# Shaping a minibinder against a bacterial NUDIX protein

A tryptophan on a helix was the most distinctive residue of this site on a bacterial NUDIX domain-containing protein. Around it lay nonpolar side chains, several positive charges and a strand available for backbone pairing.

Target sequence: MKKYVAGFLFSQDSSKVVMIKKINPAWQNGLLNGVGGKIEIGEQAIDAMTREFEEETGVVTNAGQWTHFAQVYRPECYDVAFFFARSDLAFEARTVEQEEVQLIDVANLPKNLLPNLRWLIPLALDQQADFSAPIKITEVAGERVKA

The starting design, a 94-residue minibinder, met this surface mainly with a helix, two strands and a loop.

Starting sequence: MISVTLRIEQDKDDPESYILTIIDSDFDDPDYPDEVLIIKIKGKDKVVDLASGIVKGLEETFKLLSSSNPKAAIKALQDFAKGENKSVTVKIER

Predicted starting complex, target first:
């Protein structure tokens, strides 16, 4: 079982969100995801979140800025801790490694977004939601179906 | 037209669990397939909160609800949470 973090850094007014265009793994190639990566052995999810964000974007964030709002588990596949934060540090994010960092208009999300982000991003933006504990989600199926 | 359908069904084999099916359709692009995500959540109130959060988020940020009544969708989900029906479906269109 592989354990990951993924995070959405929104601008302070929530109009923009930092995304990363994936190269690896191959099934994500060309798709936008939140910034994140594998949790290392012995590492806490929040520490992985801040570490991965700095590694990929060059921006140092404070652990207390991130809200662990969802835990998405797909049996025999992955277990992902999803975080969001709001800060105008989003405007300082830049491409540091091979995967391109983009600042995306939240009101106009592109079609090459990973499928579950089309629901996770709106969920993160619900200002009335109680995220004192992450929402635990078991993903049992996901596919594209021609209607 | 972009359309999001949320269907909640009580799991017949585990009555404490609920299946949320999310269907994302783009009717203006015939080459874009529907995306179907199926999620299992324990707790009726928890699955309703998740579905309601998605509806509210879509309304607040993406303006996907220009031709829909998001209040009617929220009402239907709230009525489902309080009632004895085993399923509910809401559809949000832009």

All structures and binding outcomes here were predicted by a computer model, and none was measured. Each variant carried one swap and was compared with the incumbent, the best design up to that point.

## 1. G57L

Gly57, in the binder's helix, only grazed the target's Pro122. The predicted interaction suffered with leucine in its place. The model could not place this variant reliably, which suggested that the helix lay too close to the target to admit a bulky side chain here. Glycine stayed.

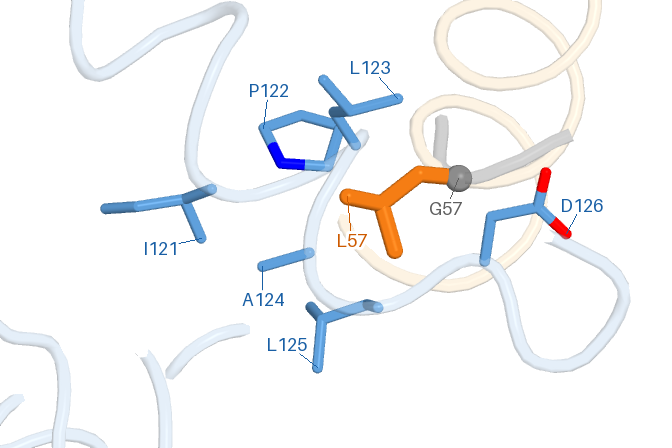
G57L laid onto the incumbent's pose, with the old residue in gray, the new side chain in orange and target residues Ile121 to Asp126 in blue. Here and below, any dashes link polar atoms that lie close in one sampled model; the text counts only contacts that most of the models share.

## 2. P33Y

The binder's loop residue Pro33 rested against the target's Arg144. Modelled engagement by the P33Y variant persisted almost unchanged. Tyrosine leaned on the same arginine, so its larger ring apparently added little, and the swap was not kept.

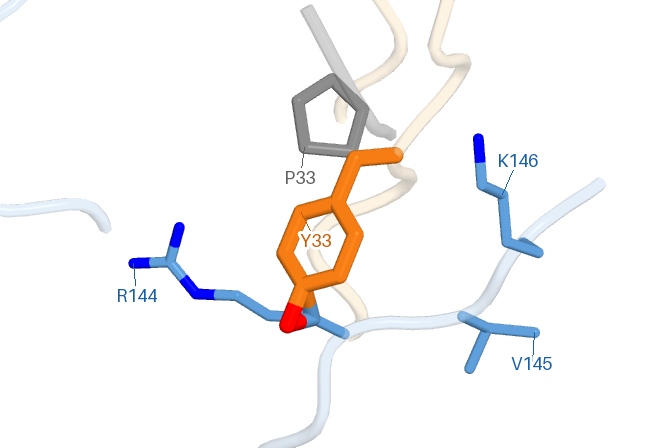
P33Y beside target residues Arg144, Val145 and Lys146.

## 3. L50S

Leu50, in the binder's helix, nestled against the target's Leu123 and Ile137. After L50S, predicted binding was sharply reduced, and no dependable bound arrangement emerged. Serine is small and polar, and probably left those two hydrophobic side chains without a partner. Leucine was retained.

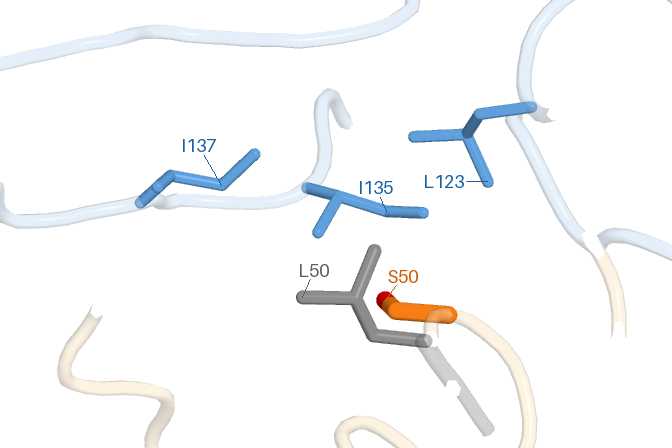
L50S with target residues Leu123, Ile135 and Ile137.

## 4. F62L

Farther along the binder's helix, Phe62 touched the target's Leu109 and Pro122. The computed verdict on F62L was that it made little difference. Leucine met the target's Ala107 instead, implying that the aromatic ring was dispensable. The starting design remained the incumbent.

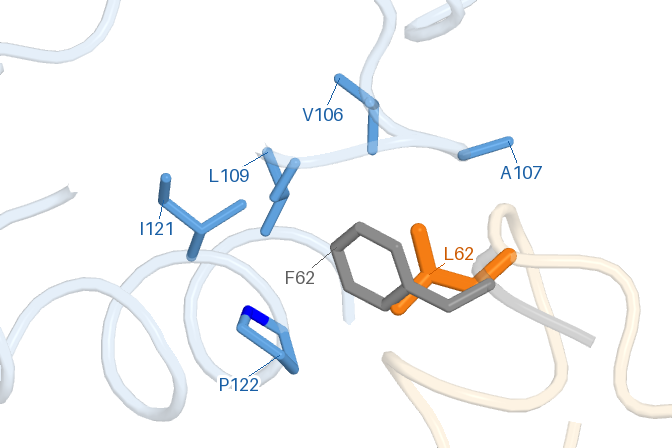
F62L near target residues Ala107, Leu109 and Pro122.

## 5. D26S

Asp26, on the binder's second strand, formed a salt bridge with the target's Lys111. The predicted interaction was essentially unaffected by D26S. Serine merely brushed the target's Arg118, but the binder's Phe27 now met Lys111 and Arg118, and its Tyr32 hydrogen-bonded to the Lys111 backbone. These gains may have offset losing the bridge and the contact between binder Phe62 and target Leu109. The swap was set aside.

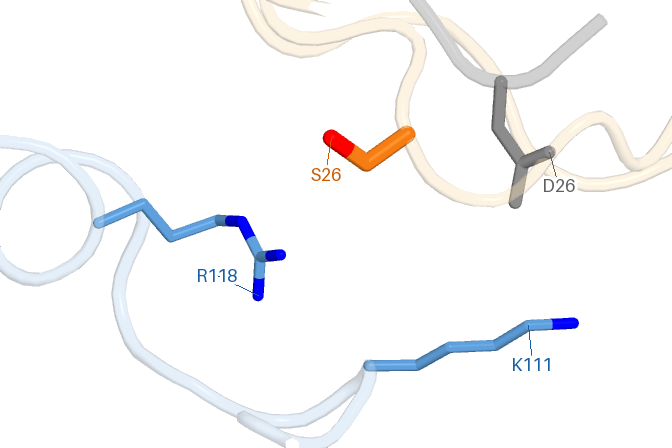
D26S with target residues Lys111 and Arg118.

## 6. L37N

Leu37, on the binder's third strand, lay against the target's Trp119 and Glu139. Modelled engagement by the L37N variant intensified greatly, and it became the incumbent.

Asparagine still touched Trp119, while also contacting the target's Pro115 and hydrogen-bonding to its backbone. Elsewhere, the binder's Glu35 took over from its Asp24 in a salt bridge with target Arg118, binder Arg94 bonded to the backbone of target Ala107, and binder Phe62 left target Leu109. The likely lesson was that a backbone carbonyl beside a hydrophobic patch can reward a short hydrogen-bond donor, although the surrounding rearrangements may also have contributed.

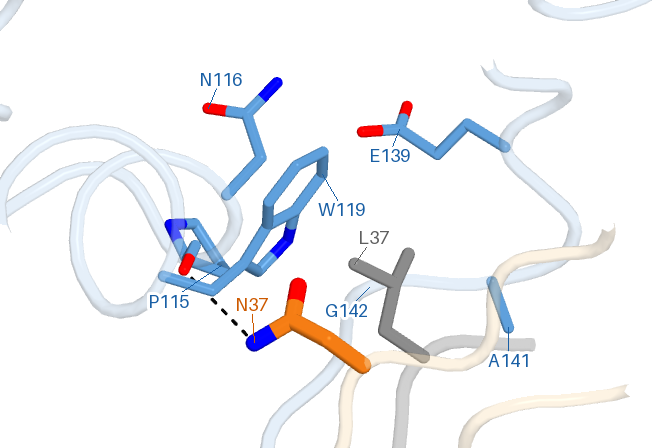
L37N among target residues Pro115, Asn116, Trp119 and Glu139.

## 7. Y32W

In the new incumbent, loop residue Tyr32 leaned on the target's Lys111 and hydrogen-bonded to its Arg118. Predicted binding improved after Y32W. Tryptophan gave up that bond but spanned the target's Lys111 and Arg144, and binder Glu35 regained contact with target Pro115. Lysine and arginine have long stems that can lie along an aromatic face, which probably favored the broader ring. Y32W was carried forward with L37N.

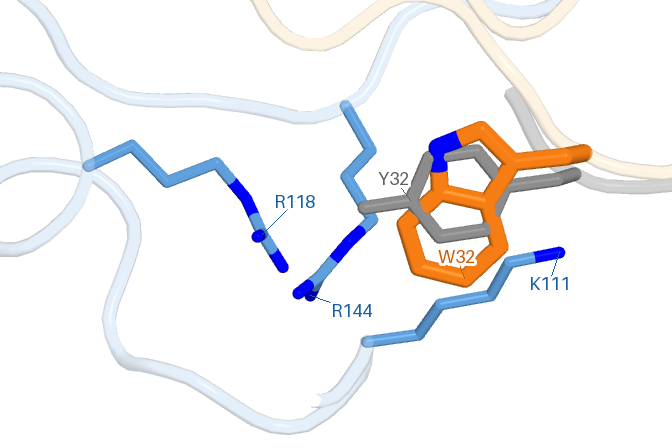
Y32W with target residues Lys111, Arg118 and Arg144.

## 8. L50R

This swap put arginine in place of the binder's Leu50, still seated against the target's Leu123 and Ile137. The computed verdict was strongly detrimental, and the model found no convincing complex. Burying a charge against nonpolar groups is costly, so this result, like the serine one, pointed to a need for hydrophobic contact. The incumbent stood.

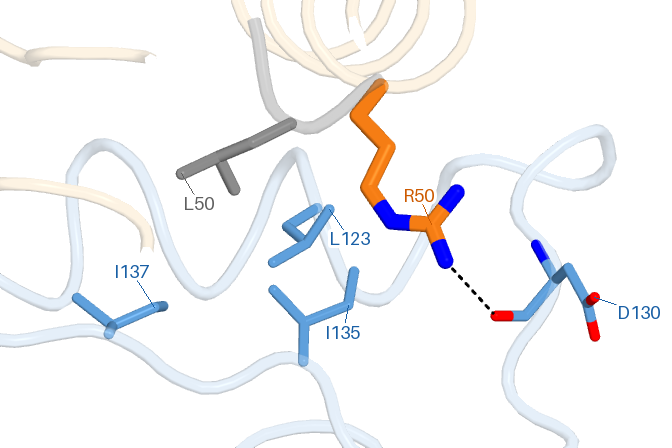
L50R near target residues Leu123, Asp130, Ile135 and Ile137.

## 9. G53P

Gly53, in the binder's helix, made only glancing contact with the target's Pro122, Leu123 and Asp126. The predicted interaction suffered badly with G53P, leaving the binder's placement uncertain. Proline adds bulk and lacks the backbone hydrogen that a helix uses for bonding, so it may have crowded the target, bent the helix or both. Glycine was kept.

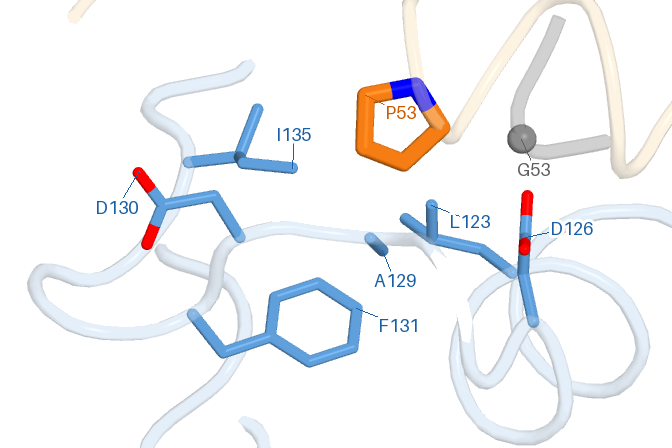
G53P with target residues including Leu123, Asp126 and Phe131.

## 10. N37M

The binder's Asn37 touched the target's Pro115 and Trp119 and hydrogen-bonded to the proline's backbone. Modelled engagement by the N37M variant waned steeply.

Methionine touched both residues and also reached the target's Asn116, Glu139 and Gly142, but the hydrogen bond was gone. Target Arg118 regained its bridge to binder Asp24 and lost its close packing with binder Glu35. With leucine and methionine both far behind asparagine, a well-placed polar group seemed to matter more than wider contact. Asn37 stayed.

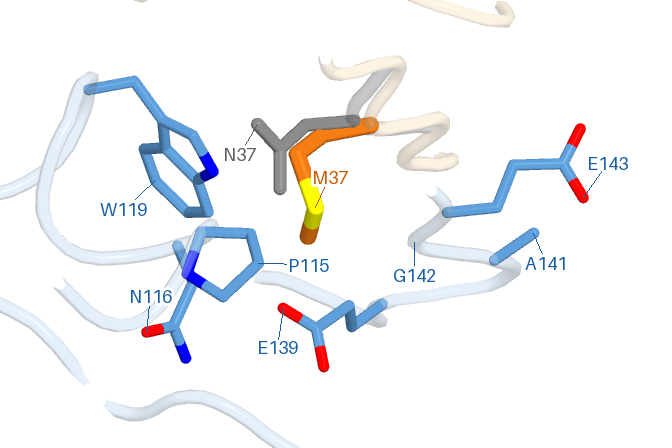
N37M among target residues Pro115, Asn116, Trp119, Glu139 and Gly142.

## 11. I22V

From the binder's second strand, Ile22 reached the target's Trp119. Predicted binding was reduced after I22V. Valine still met the tryptophan, and binder Lys56 added packing against target Gln128, so the contacts did not explain the decline. Being one carbon smaller, valine perhaps fitted less snugly. Isoleucine was retained.

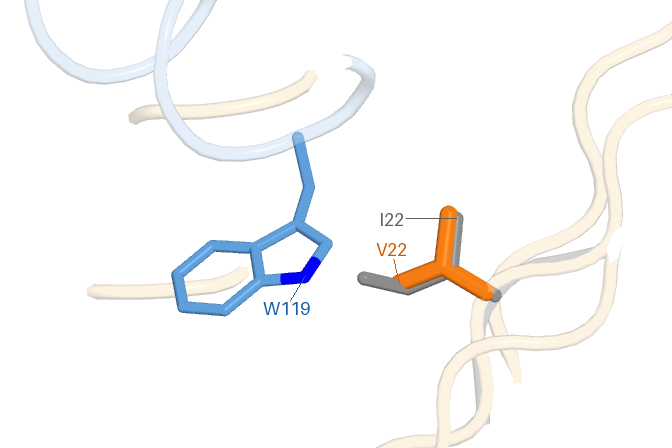
I22V beside the target's Trp119.

## 12. I54R

Ile54 pressed on the target's Trp119 from the binder's helix. When I54R was assessed, the prediction was severely detrimental, and no trustworthy pose was found. A long, charged side chain probably could not be accommodated in this nonpolar space. The swap was dropped.

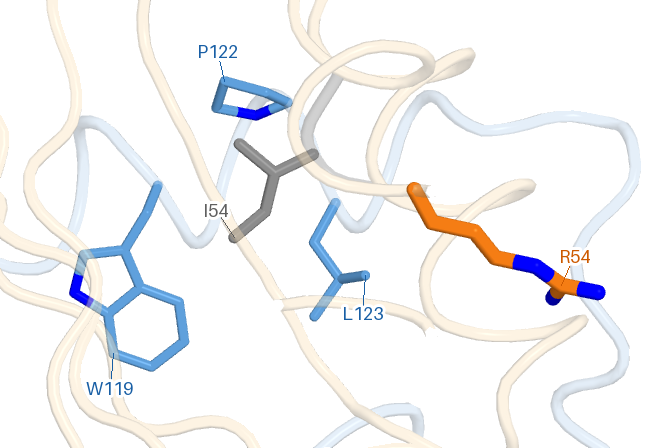
I54R laid onto the incumbent's pose, with target residues Trp119, Pro122 and Leu123.

## 13. D26W

Tryptophan next replaced the binder's Asp26, which still paired with the target's Lys111. The predicted interaction was largely unaffected. The ring lay against the target's Lys111 and Arg118, while binder Glu35 lost packing against target Pro115 and Arg118. Since serine had also made little difference, the position appeared tolerant of changes in both size and charge. The incumbent kept aspartate.

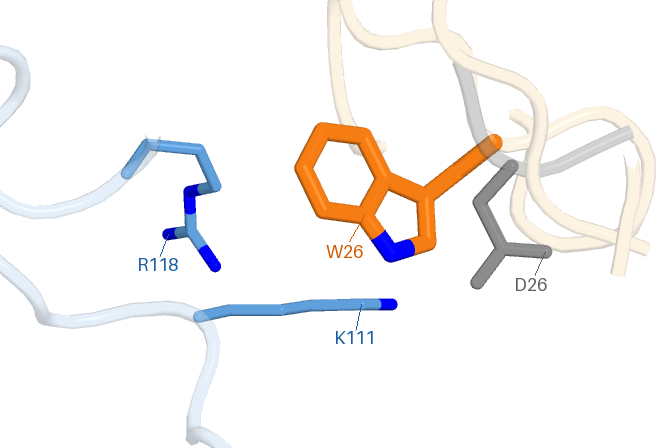
D26W with target residues Lys111 and Arg118.

## 14. I54F

Here the binder's Ile54, in contact with the target's Trp119, became phenylalanine. Modelled engagement waned greatly. The ring touched the target's Arg118, Trp119 and Pro122. Binder Asp24 bridged to target Arg118 and binder Ile41 met target Ile137, but binder Thr61 parted from target Val106. Hydrophobicity alone was evidently insufficient, and the differently shaped side chain may have unseated the helix. Ile54 remained.

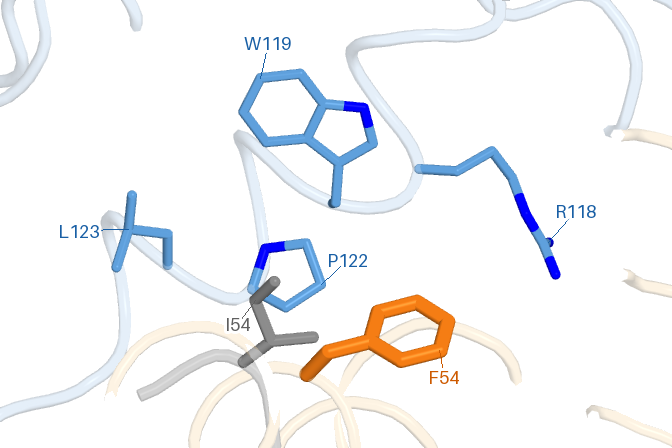
I54F among target residues Arg118, Trp119, Pro122 and Leu123.

## 15. I38K

Ile38, on the binder's third strand, lay against the target's Val140 and Ala141 and formed backbone hydrogen bonds with both. Binding was predicted to weaken after I38K.

Lysine held on to Val140 alone. In the binder's loop, Trp32 lost target Arg144, and Pro33 lost both Arg144 and Val145. New contacts from binder Ile54 to target Leu123 and from binder Glu60 to target Gln127 did not compensate. Isoleucine branches next to the backbone and favors strands, so it probably steadied the pairing. It was kept.

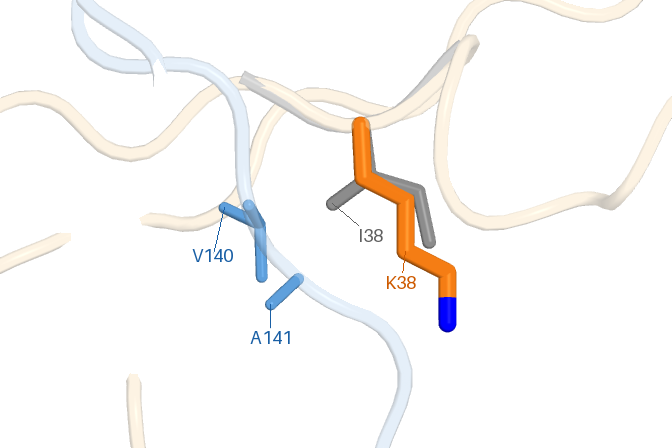
I38K with target residues Val140 and Ala141.

## 16. I54M

Methionine took the place of the binder's Ile54, the helix residue resting on the target's Trp119. The computed verdict was heavily detrimental. Methionine touched the same tryptophan, so the contacts offered no explanation. Taken with arginine and phenylalanine, it suggested that the position depended on isoleucine's compact, branched shape. The incumbent was unchanged.

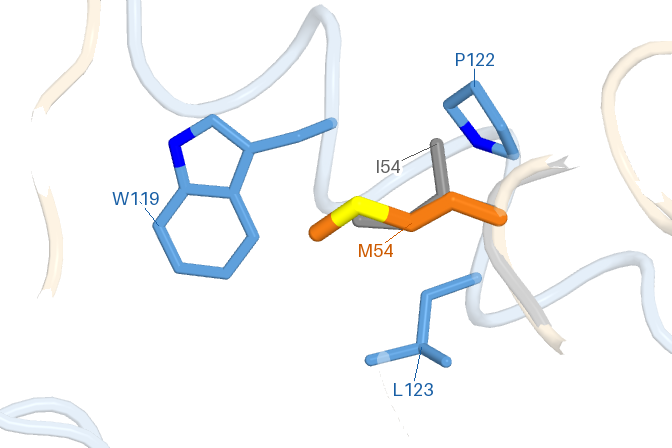
I54M near target residues Trp119, Pro122 and Leu123.

## The best design and what the target wanted

The best design of the series was L37N+Y32W, with a confidently modelled interface and predicted binding far better than that of the start.

Final sequence: MISVTLRIEQDKDDPESYILTIIDSDFDDPDWPDEVNIIKIKGKDKVVDLASGIVKGLEETFKLLSSSNPKAAIKALQDFAKGENKSVTVKIER

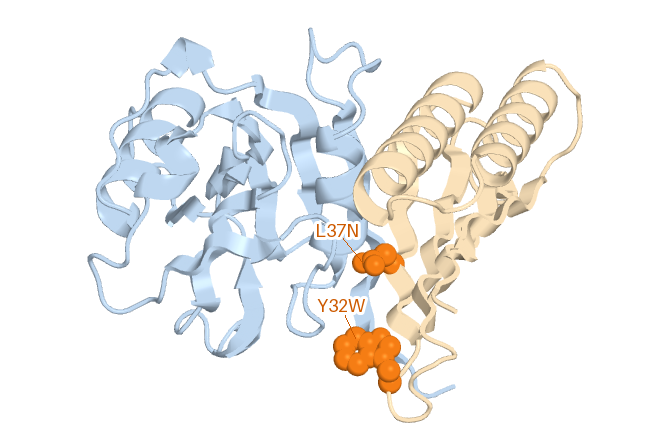
The final complex, with the target in pale blue, the binder in pale orange and the side chains changed by L37N+Y32W as orange spheres.

The predictions favored a close fit around the target's Trp119, supplied by the binder's Ile22, Asn37, Ile39 and Ile54. Isoleucine beat every alternative tried at positions 22 and 54, while position 37 did best with a short amide that could bond to the backbone of target Pro115. The binder's helix also did best with hydrophobic Leu50 against target Leu123 and Ile137, and with glycine at positions 53 and 57.

Beside this core, the binder's Asp34, Val36, Ile38 and Lys40 paired backbone to backbone with the target's strand, with isoleucine preferred to lysine at 38. The target's Lys111, Arg118 and Arg144 were met by acidic side chains and, for Lys111 and Arg144, by the broad ring of binder Trp32. Binder positions 26, 33 and 62 tolerated the swaps tried without benefiting.

The predictions argued against polar or charged residues at binder position 50, leucine or proline in place of the helix glycines at 57 and 53 respectively, and longer or bulkier side chains at 54. They also disfavored shortening Ile22 or trading the hydrogen bond of Asn37 for more nonpolar contact.